# Reshaping an antibody Fv against a MerR-type helix-turn-helix protein

Our target is an HTH merR-type domain-containing protein from a candidate division KSB1 bacterium, and the sequence we use may be just one domain of it.

Here is the target: MEKVYLTVNEASKKTSVSVHTLRYWEKVFDGILVPLRTKGNQRRYSPKDIEIIFSIKKLLKDDLYSTAGAKKILKKEK

And here is the starting binder, an antibody Fv of 228 residues: VH: EVKLEESGGGLVQPGGSMKLSCVASRFSELMLEMNWVRQSPEKGLEWVAQIEDSGNGVATHYAESVKGRFTISRDDSKSSVYLQMNNLRAEDTGIYYCTGLNFQNWGQGTLVTVSA VL: DIVMTQAAPSVPVTPGESVSISCRSSKSLVGSDGKDYLYWFLQRPGQSPQLLIYRASKRFSGVPDRFSGSGSGTAFTLRISRVEAEDVGVYYCMQDVQLPITFGAGTKLELK

A model of the two together, with the target as the first chain:
């Protein structure tokens, strides 16, 4: 099965997370949410990146972790 | 710590309009879900409106008492949320707070007085 | 709408003593995930409300451990052990299991 990489707009629609928030999370969750960059410097989100976005959303929105707390949890998950 | 600051309140006549602003000191997870809550001696704390972060269109919700008269909106590039209030009534008088995700941060409030 | 009831409008307390504040809802606050969507806030005189407890029993960051929440379904309690002067204010419960979000009328904590 071919991997399906999403643009930032496609990832935004799939996760119901705005493009602005995804760019913010890339910065604050450095080393964790690291989408592929094309030669034209455009972001491409793998299926694993989509799972990471859903995990971030849950930790922050549902479990009220700080970004620092959420980073620690996500780093333990490899 | 992210601070929220409301502004735009004041005195207005019944039937008038007013726009409130809420500015966050920086963009953060608080913007995932923002609410306006008002407080008055008669009704206590009363939820007014909610706006969600959304990649799939506008997700806004309103208390029945303000539906059709109030509009919540956001501008993420300015880390701001707004409340447009039209056709104001005396019962809309109160201190208006903006709140971040899960009500974990509240602004200082801005007073809205609707009086002839 | 879910009605949130705080039967006691005020509770007098002597500093150093413990106090409990009750909140009841007209409908279960248990969401589809099995968690209670009940929140407690303190509003000190002249200040905005501040979050103390979320999900019925979880202390928000920076809240002293003398504050604790308990209860489930439709009946909830906020306990404050060893009350301090800074704990004076009005305590509100709130539900966020369904819209519209609704608050209790508040319970004022007063020092004797």
């Amino acid at each position: 099965m071919e991997k399906v990489y999403l643009t930032v707009n496609e990832a935004s629609k799939k996760t119901s997370v705005s493009v602005h928030t995804l760019r913010y999370w890339e910065k604050v969750f450095d080393g964790i949410l690291v989408p592929l960059r094309t030669k034209g410097n455009q972001r491409r989100y793998s299926p694993k990146d989509i799972e990471i976005i859903f995990s971030i959303k849950k930790l922050l929105k549902d479990d009220l972790y700080s970004t620092a707390g959420a980073k620690k949890i996500l780093k333990k998950e490899k | 710590e992210v601070k929220l600051e409301e502004s735009g309140g004041g005195l207005v006549q019944p039937g008038g309009s007013m726009k409130l602003s809420c500015v966050a000191s920086r963009f953060s997870e608080l913007m995932l879900e923002m609410n306006w809550v008002r407080q008055s001696p008669e009704k206590g704390l009363e939820w007014v409106a909610q706006i969600e972060d959304s990649g799939n269109g506008v997700a806004t919700h309103y208390a029945e008492s303000v539906k059709g008269r109030f509009t919540i909106s956001r501008d993420d590039s300015k880390s701001s949320v707004y409340l447009q209030m039209n056709n104001l009534r005396a019962e809309d008088t109160g201190i208006y707070y903006c709140t971040g995700l899960n009500f974990q941060n509240w602004g200082q409030g801005t007073l809205v007085t609707v009086s002839a | 709408d879910i009605v949130m009831t705080q039967a006691a409008p005020s509770v007098p307390v002597t500093p150093g003593e413990s106090v409990s504040i009750s909140c009841r809802s007209s409908k279960s606050l248990v969401g589809s995930d099995g968690k209670d969507y009940l929140y407690w806030f303190l509003q000190r005189p002249g200040q905005s409300p501040q979050l103390l407890i979320y999900r019925a029993s979880k202390r928000f960051s920076g809240v002293p451990d003398r504050f604790s929440g308990s209860g489930s379904g439709t009946a909830f309690t906020l306990r404050i052990s060893r009350v301090e002067a800074e704990d004076v204010g009005v305590y509100y419960c709130m539900q966020d299991v369904q819209l519209p979000i609704t608050f209790g009328a508040g319970t004022k904590l007063e020092l004797k």

The site has two parts. One runs from target S12 to W25, with a short loop at S16 to S18 followed by a helix bearing H20, T21, Y24 and W25. The other runs from K58 to T67, mixing charged K61, D62 and D63 with nonpolar L60 and L64. Binder residues carry the label VH or VL and are numbered sequentially along each chain, without a standard antibody scheme. Unlabelled residues belong to the target.

Every structure and binding effect we discuss is a computed prediction, not a measurement. Each trial modifies the best design so far, which we call the baseline, and is compared with it.

## Trial 1

We begin with VH F27→V + VH D53→V, which scores below the baseline. In the starting design, VH F27 in CDR-H1 rests against H20, T21 and Y24, while VH D53 in CDR-H2 hydrogen-bonds to T21 and to both the side chain and backbone of S18. The variant has no reliable predicted pose. Valine offers neither a broad ring nor a hydrogen-bonding side chain, so either replacement could be responsible.

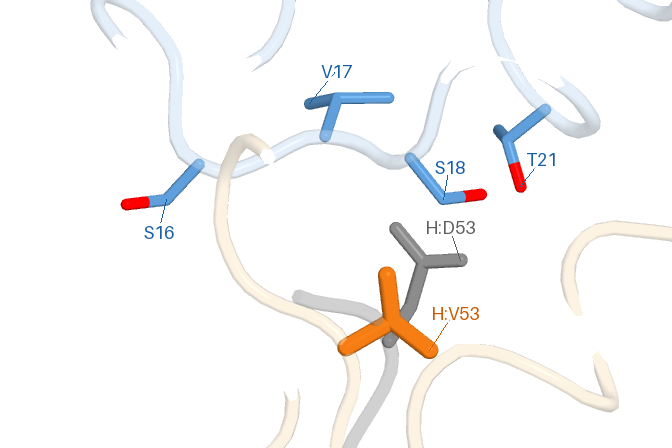
VH D53→V is laid onto the earlier design's pose near target S16, V17, S18 and T21, with the old side chain gray, the new one orange and target residues blue. Here and below, any dashes link polar atoms that lie close in one sampled model; the text follows the consensus of the predictions, so the two can differ.

## Trial 2

Next comes VH E52→L + VL R55→Y, and the pair scores below the baseline. VH E52 in CDR-H2 only grazes K61, and VL R55 in CDR-L2 donates a hydrogen bond to the backbone of D62. We cannot place the variant with confidence. It removes a negative charge near a lysine and a positive one near an aspartate, which may matter, but we cannot separate the two.

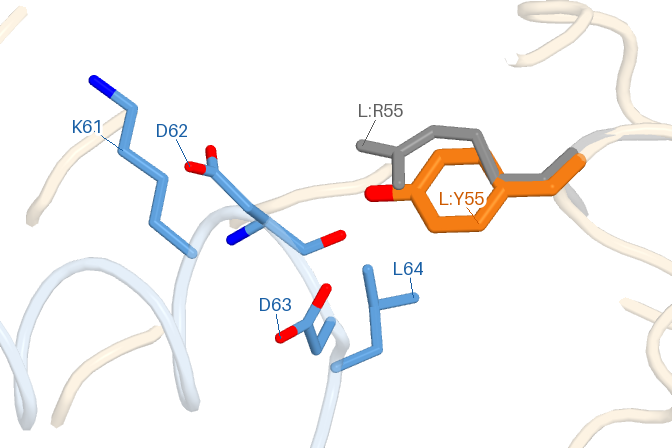
VL R55→Y is overlaid on the earlier design's pose beside target K61, D62, D63 and L64.

## Trial 3

With VH F27→H + VH S54→G, the design falls below the baseline, and its docking is uncertain. Histidine keeps a ring at VH 27, though a smaller and more polar one to set against H20 and Y24. VH S54 merely brushes S16 and S18, but glycine could loosen CDR-H2 right beside the hydrogen bonds of VH D53. Both explanations remain open.

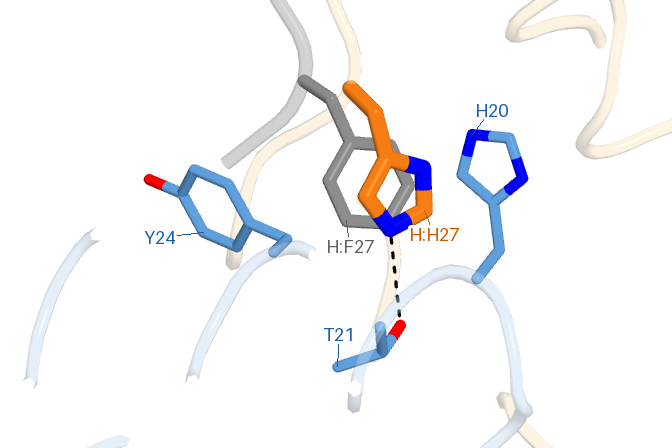
VH F27→H is shown with target H20, T21 and Y24.

## Trial 4

The single replacement VL R55→N scores about level with the baseline. The shorter asparagine gives up the hydrogen bond to the D62 backbone and finds no lasting partner. Elsewhere, VH E29 gains a hydrogen bond to T67. The arginine's bond thus appears dispensable, or at least easily offset. We keep the baseline.

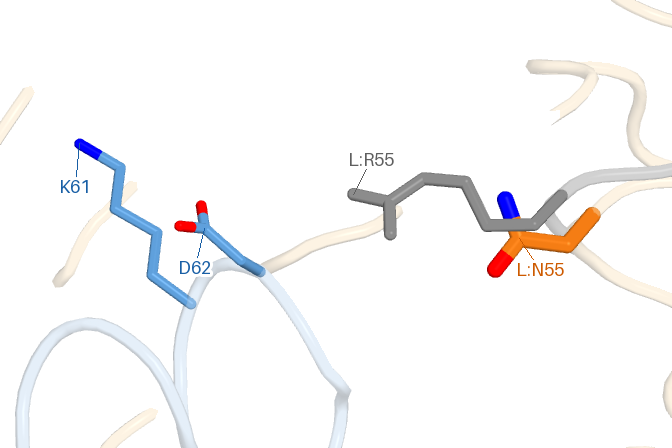
VL R55→N appears beside target K61 and D62.

## Trial 5

Now we try VH L32→D, and it scores below the baseline. This CDR-H1 leucine lies against the indole ring of W25, and with aspartate there the prediction settles on no dependable pose. A short, charged side chain is costly to strip of water and offers little nonpolar surface, so it probably suits the tryptophan poorly.

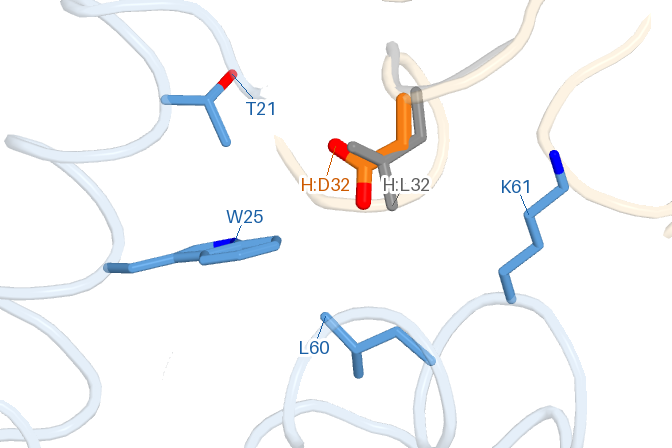
VH L32→D is shown among target T21, W25, L60 and K61.

## Trial 6

VH S54→P scores much the same as the baseline. Where serine hardly reached the target, proline presses on S18, and neighbouring VH D53 picks up contact with V17. However, VH N56 loses its hydrogen bonds to S16 and the K13 backbone. This looks like an even exchange of polar contacts for packing, and the proline is not carried forward.

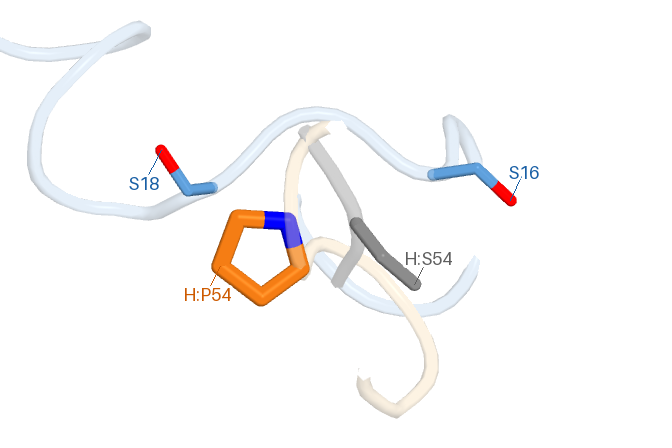
VH S54→P is drawn next to target S16 and S18.

## Trial 7

For VH E29→T + VH N102→V, the result is a near tie with the baseline. Threonine in CDR-H1 keeps the glutamate's contact with L60 and adds W25. In CDR-H3, asparagine hydrogen-bonded to the K61 backbone and leaned on L64, whereas valine simply packs against both residues.

Around them, VH E33 forms a salt bridge with K61 and VH L101 reaches L60, while VH N56 loses its bond to S16. A longer list of contacts, we see, need not mean a better design. The baseline stays.

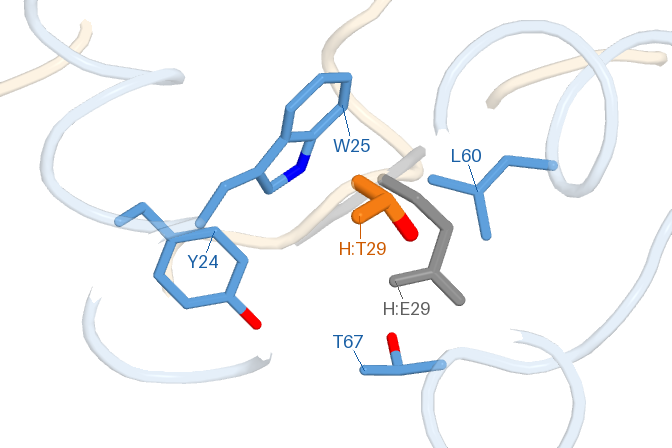
VH E29→T is shown with target Y24, W25, L60 and T67.

## Trial 8

The combination VH S28→W + VH N102→G lands below the baseline, with no trustworthy pose. VH S28 sits in CDR-H1 at the very edge of Y24, where a bulky tryptophan may not fit. Glycine at VH 102 removes the side chain that met K61 and L64. This trial alone cannot tell us which replacement does the damage.

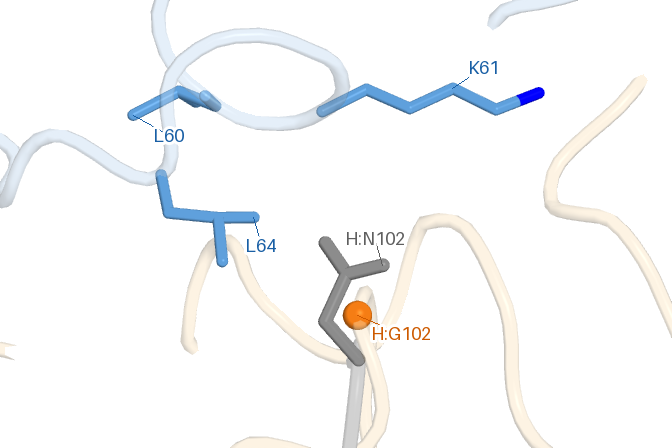
VH N102→G is shown near target L60, K61 and L64.

## Trial 9

VH F27→T + VH N102→L also scores below the baseline. Threonine puts a small polar group where the ring covered H20, T21 and Y24, and leucine cannot make the asparagine's side-chain bond to K61. There is no firm pose to inspect. Since nonpolar valine was tolerated at VH 102 in trial 7, suspicion leans toward the lost phenylalanine, though leucine's extra bulk could contribute.

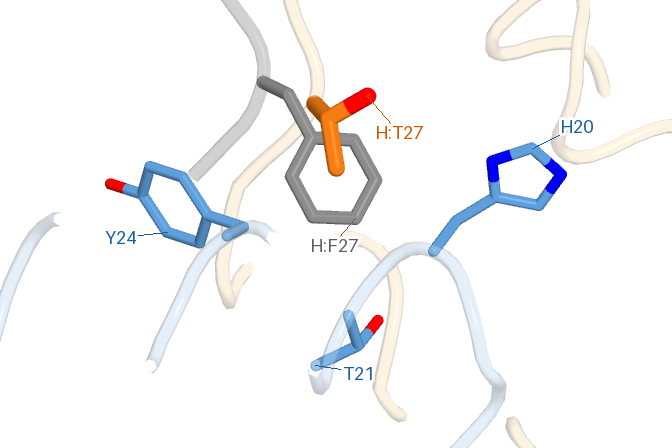
VH F27→T is drawn against target H20, T21 and Y24.

## Trial 10

On its own, VH F27→L scores below the baseline. Here we finally isolate this position, and the complex again cannot be modelled with confidence. Leucine is hydrophobic and fairly large, so greasiness is apparently not enough. The likely requirement is a broad, flat, nonpolar ring against H20 and Y24, which also fits the results with valine, histidine and threonine.

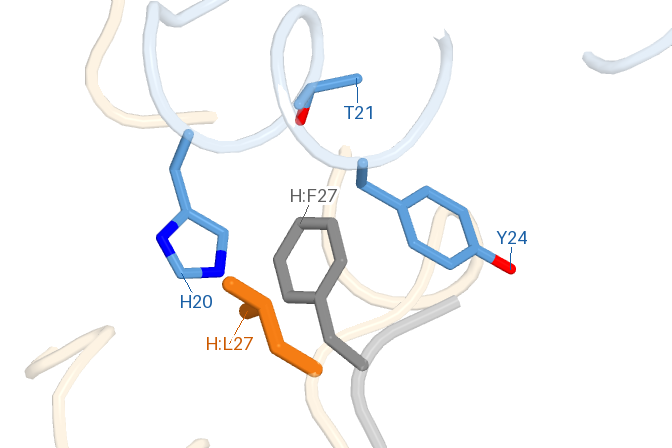
VH F27→L is placed on the earlier design's pose with target H20, T21 and Y24.

## Trial 11

Shortening an acid, VH E29→D, leaves the design roughly even with the baseline. Aspartate still touches L60 and adds hydrogen bonds to W25 and T67. VH L101 also gains contact with L60, while VH N56 lets go of S16. The new bonds bring no net benefit, perhaps because they only replace bonds to water, and we retain the glutamate.

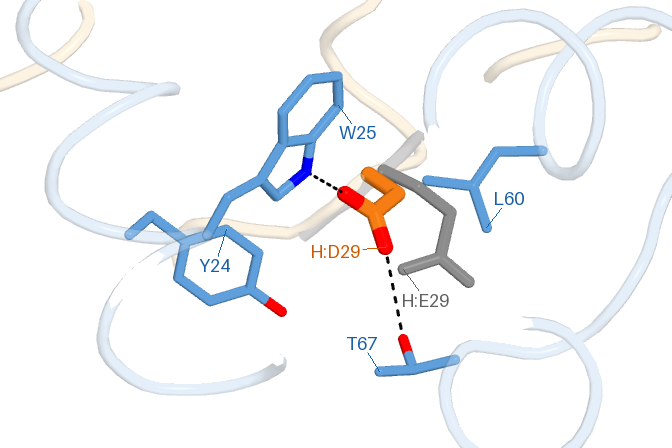
VH E29→D is shown among target Y24, W25, L60 and T67.

## Trial 12

Trimming a nonpolar side chain, VH L32→V, puts the design below the baseline. The leucine's contact with W25 gives way to an unresolved pose. Valine is uncharged, so charge cannot be the whole story at this position. Both valine and aspartate are shorter than leucine, which suggests that reaching the tryptophan matters.

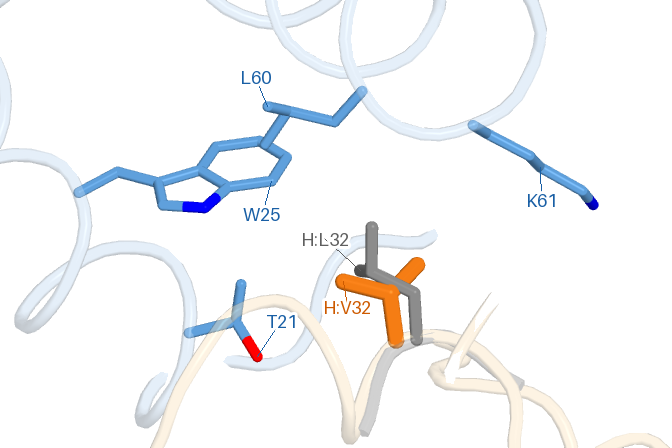
VH L32→V appears with target T21, W25, L60 and K61.

## Trial 13

Now VH N102→G is tested alone, and it scores far above the baseline. The hydrogen bond to the K61 backbone disappears, and glycine only skims L64. The gains come elsewhere: VH E29 meets S66, framework residue VL Y54 packs against D63, and VL R55 against D62.

One reading is that removing the side chain lets CDR-H3 relax and both chains settle against this stretch of the target, which valine or leucine would not allow. It also points to VH S28→W as the likely problem in trial 8. The glycine variant becomes our baseline.

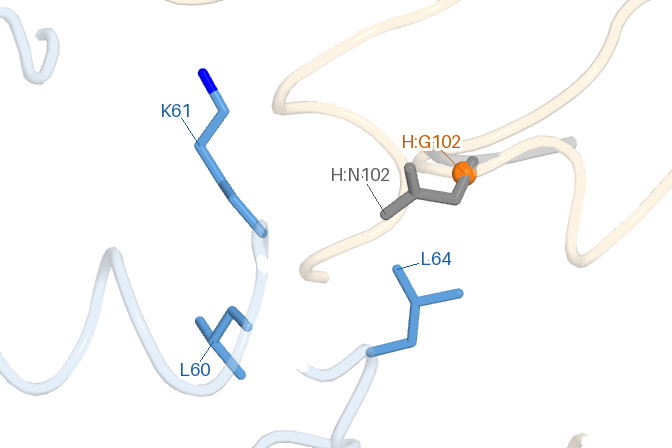
VH N102→G is drawn beside target L60, K61 and L64.

## Trial 14

Building on that, VH E29→Q + VH M31→F scores above the baseline. The glutamate was touching L60, S66 and T67, while glutamine keeps only L60. At VH 31, also in CDR-H1, neither methionine nor phenylalanine makes a persistent target contact.

The contacts do not explain this gain. Removing a charge beside nonpolar L60 might help, or phenylalanine might support the loop's shape, but neither replacement is tested alone. Both go into the new baseline.

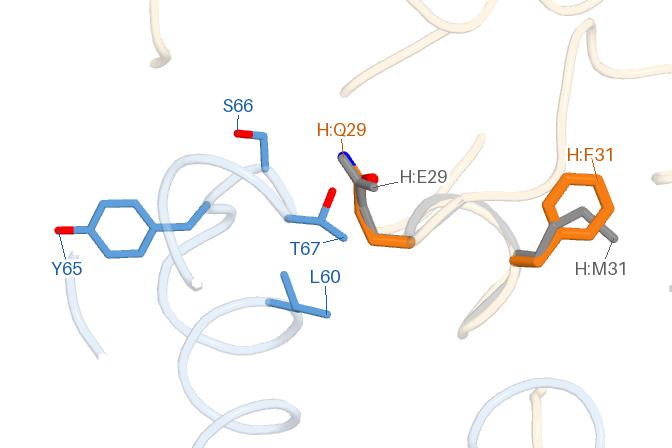
VH E29→Q + VH M31→F is shown with target L60, Y65, S66 and T67.

## Trial 15

VH L101→A drops the design below the baseline. This CDR-H3 leucine packs against L60 and K61, whereas alanine loses both and makes only glancing contact with L64. Lysine has a long hydrocarbon stem, so L60 and K61 together offer a nonpolar surface that a methyl group probably cannot cover. Shrinking a side chain helped one position along, but here the bulk appears useful.

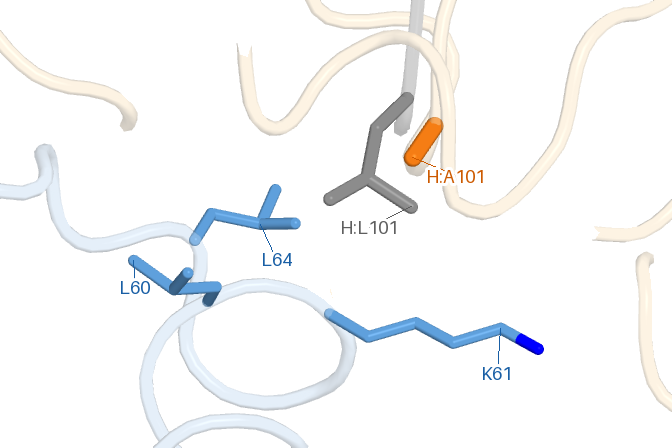
VH L101→A is shown facing target L60, K61 and L64.

## Trial 16

With VH S28→R + VH L32→V, the design scores far below the baseline. By now VH L32 spans W25, L60 and K61, linking the two parts of the site, while VH S28 still just grazes Y24. No convincing pose emerges. Valine was already unfavorable alone on the earlier baseline, and a long, charged arginine may add crowding, but its share is unknown.

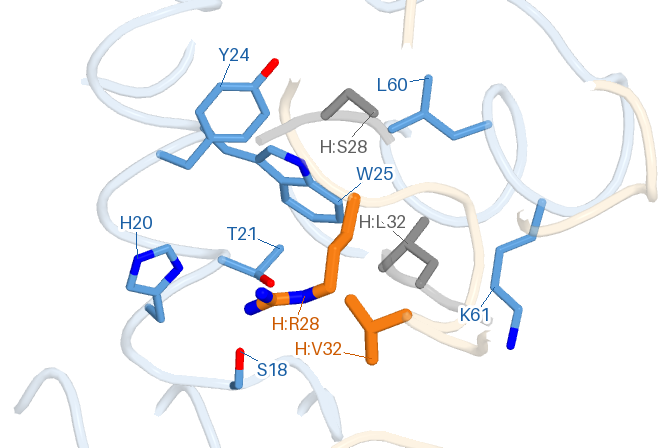
VH L32→V + VH S28→R is superimposed on the earlier design's pose with target S18, H20, T21, Y24, W25, L60 and K61.

## Trial 17

The conservative replacement VH S28→T comes in below the baseline. Threonine touches Y24 as faintly as serine does, so the contacts offer no explanation. Its branched side chain may disturb the loop next to VH F27. Tryptophan and arginine are also larger than serine, so limited room would fit all three variants.

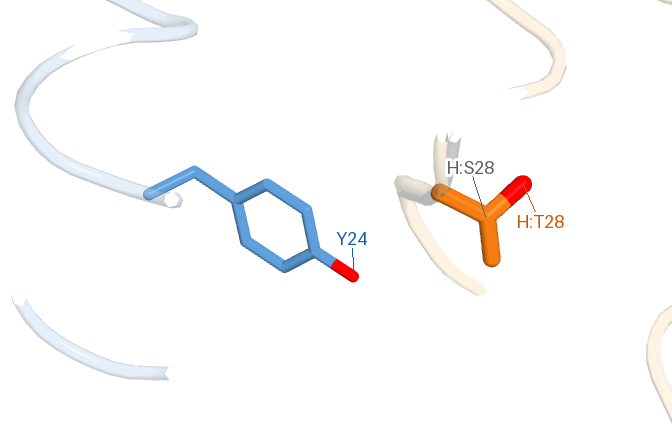
VH S28→T is drawn beside target Y24.

## Trial 18

VL R55→K scores on a par with the baseline. Lysine preserves both the positive charge and the hydrogen bond to the D62 backbone, and nearby VL K58 gains a salt bridge with D63. Together with the asparagine result, this suggests a fairly tolerant position. We keep the arginine.

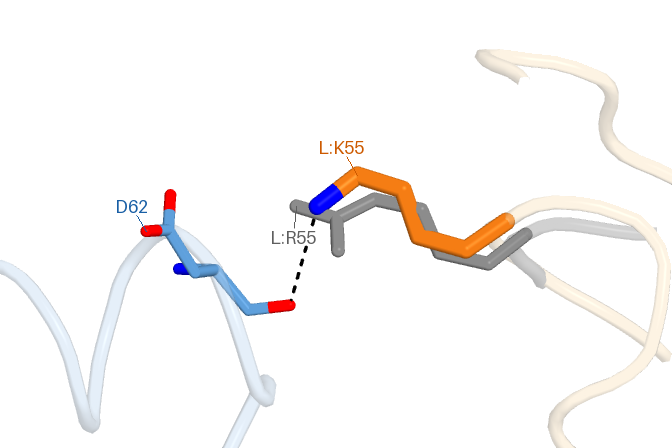
VL R55→K is shown next to target D62.

## What this target wants

The best design is the one from trial 14, carrying VH E29→Q + VH M31→F + VH N102→G. It scores far above the start, although its predicted interface is only moderately confident.

Its sequence is: VH: EVKLEESGGGLVQPGGSMKLSCVASRFSQLFLEMNWVRQSPEKGLEWVAQIEDSGNGVATHYAESVKGRFTISRDDSKSSVYLQMNNLRAEDTGIYYCTGLGFQNWGQGTLVTVSA VL: DIVMTQAAPSVPVTPGESVSISCRSSKSLVGSDGKDYLYWFLQRPGQSPQLLIYRASKRFSGVPDRFSGSGSGTAFTLRISRVEAEDVGVYYCMQDVQLPITFGAGTKLELK

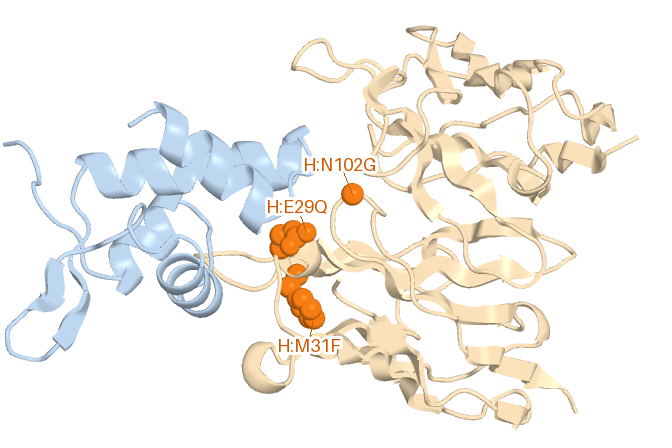
The whole final complex is shown with the target pale blue, the binder pale orange and the side chains that differ from the start as orange spheres.

The predictions favor a nonpolar core built on three positions: phenylalanine at VH 27 against H20 and Y24, leucine at VH 32 across W25, L60 and K61, and leucine at VH 101 against L60 and K61. They favor glycine at VH 102, the largest gain we see, and a small serine at VH 28. Glutamine at VH 29 and phenylalanine at VH 31 are favored as a pair.

Around that core, VH D53 hydrogen-bonds to S18 and T21, though its importance is never tested alone. VL Y54 bonds to the D63 backbone and joins VL F60 against L64. VL R55 bonds to the D62 backbone, but asparagine and lysine do about as well there.

The predictions argue against shrinking the three core side chains, making VH 32 acidic or enlarging VH 28. They also give little reward for simply adding hydrogen bonds or salt bridges at the rim. For predicted binding to this target, what seems to count is well-fitted nonpolar packing and enough room for the loops to settle.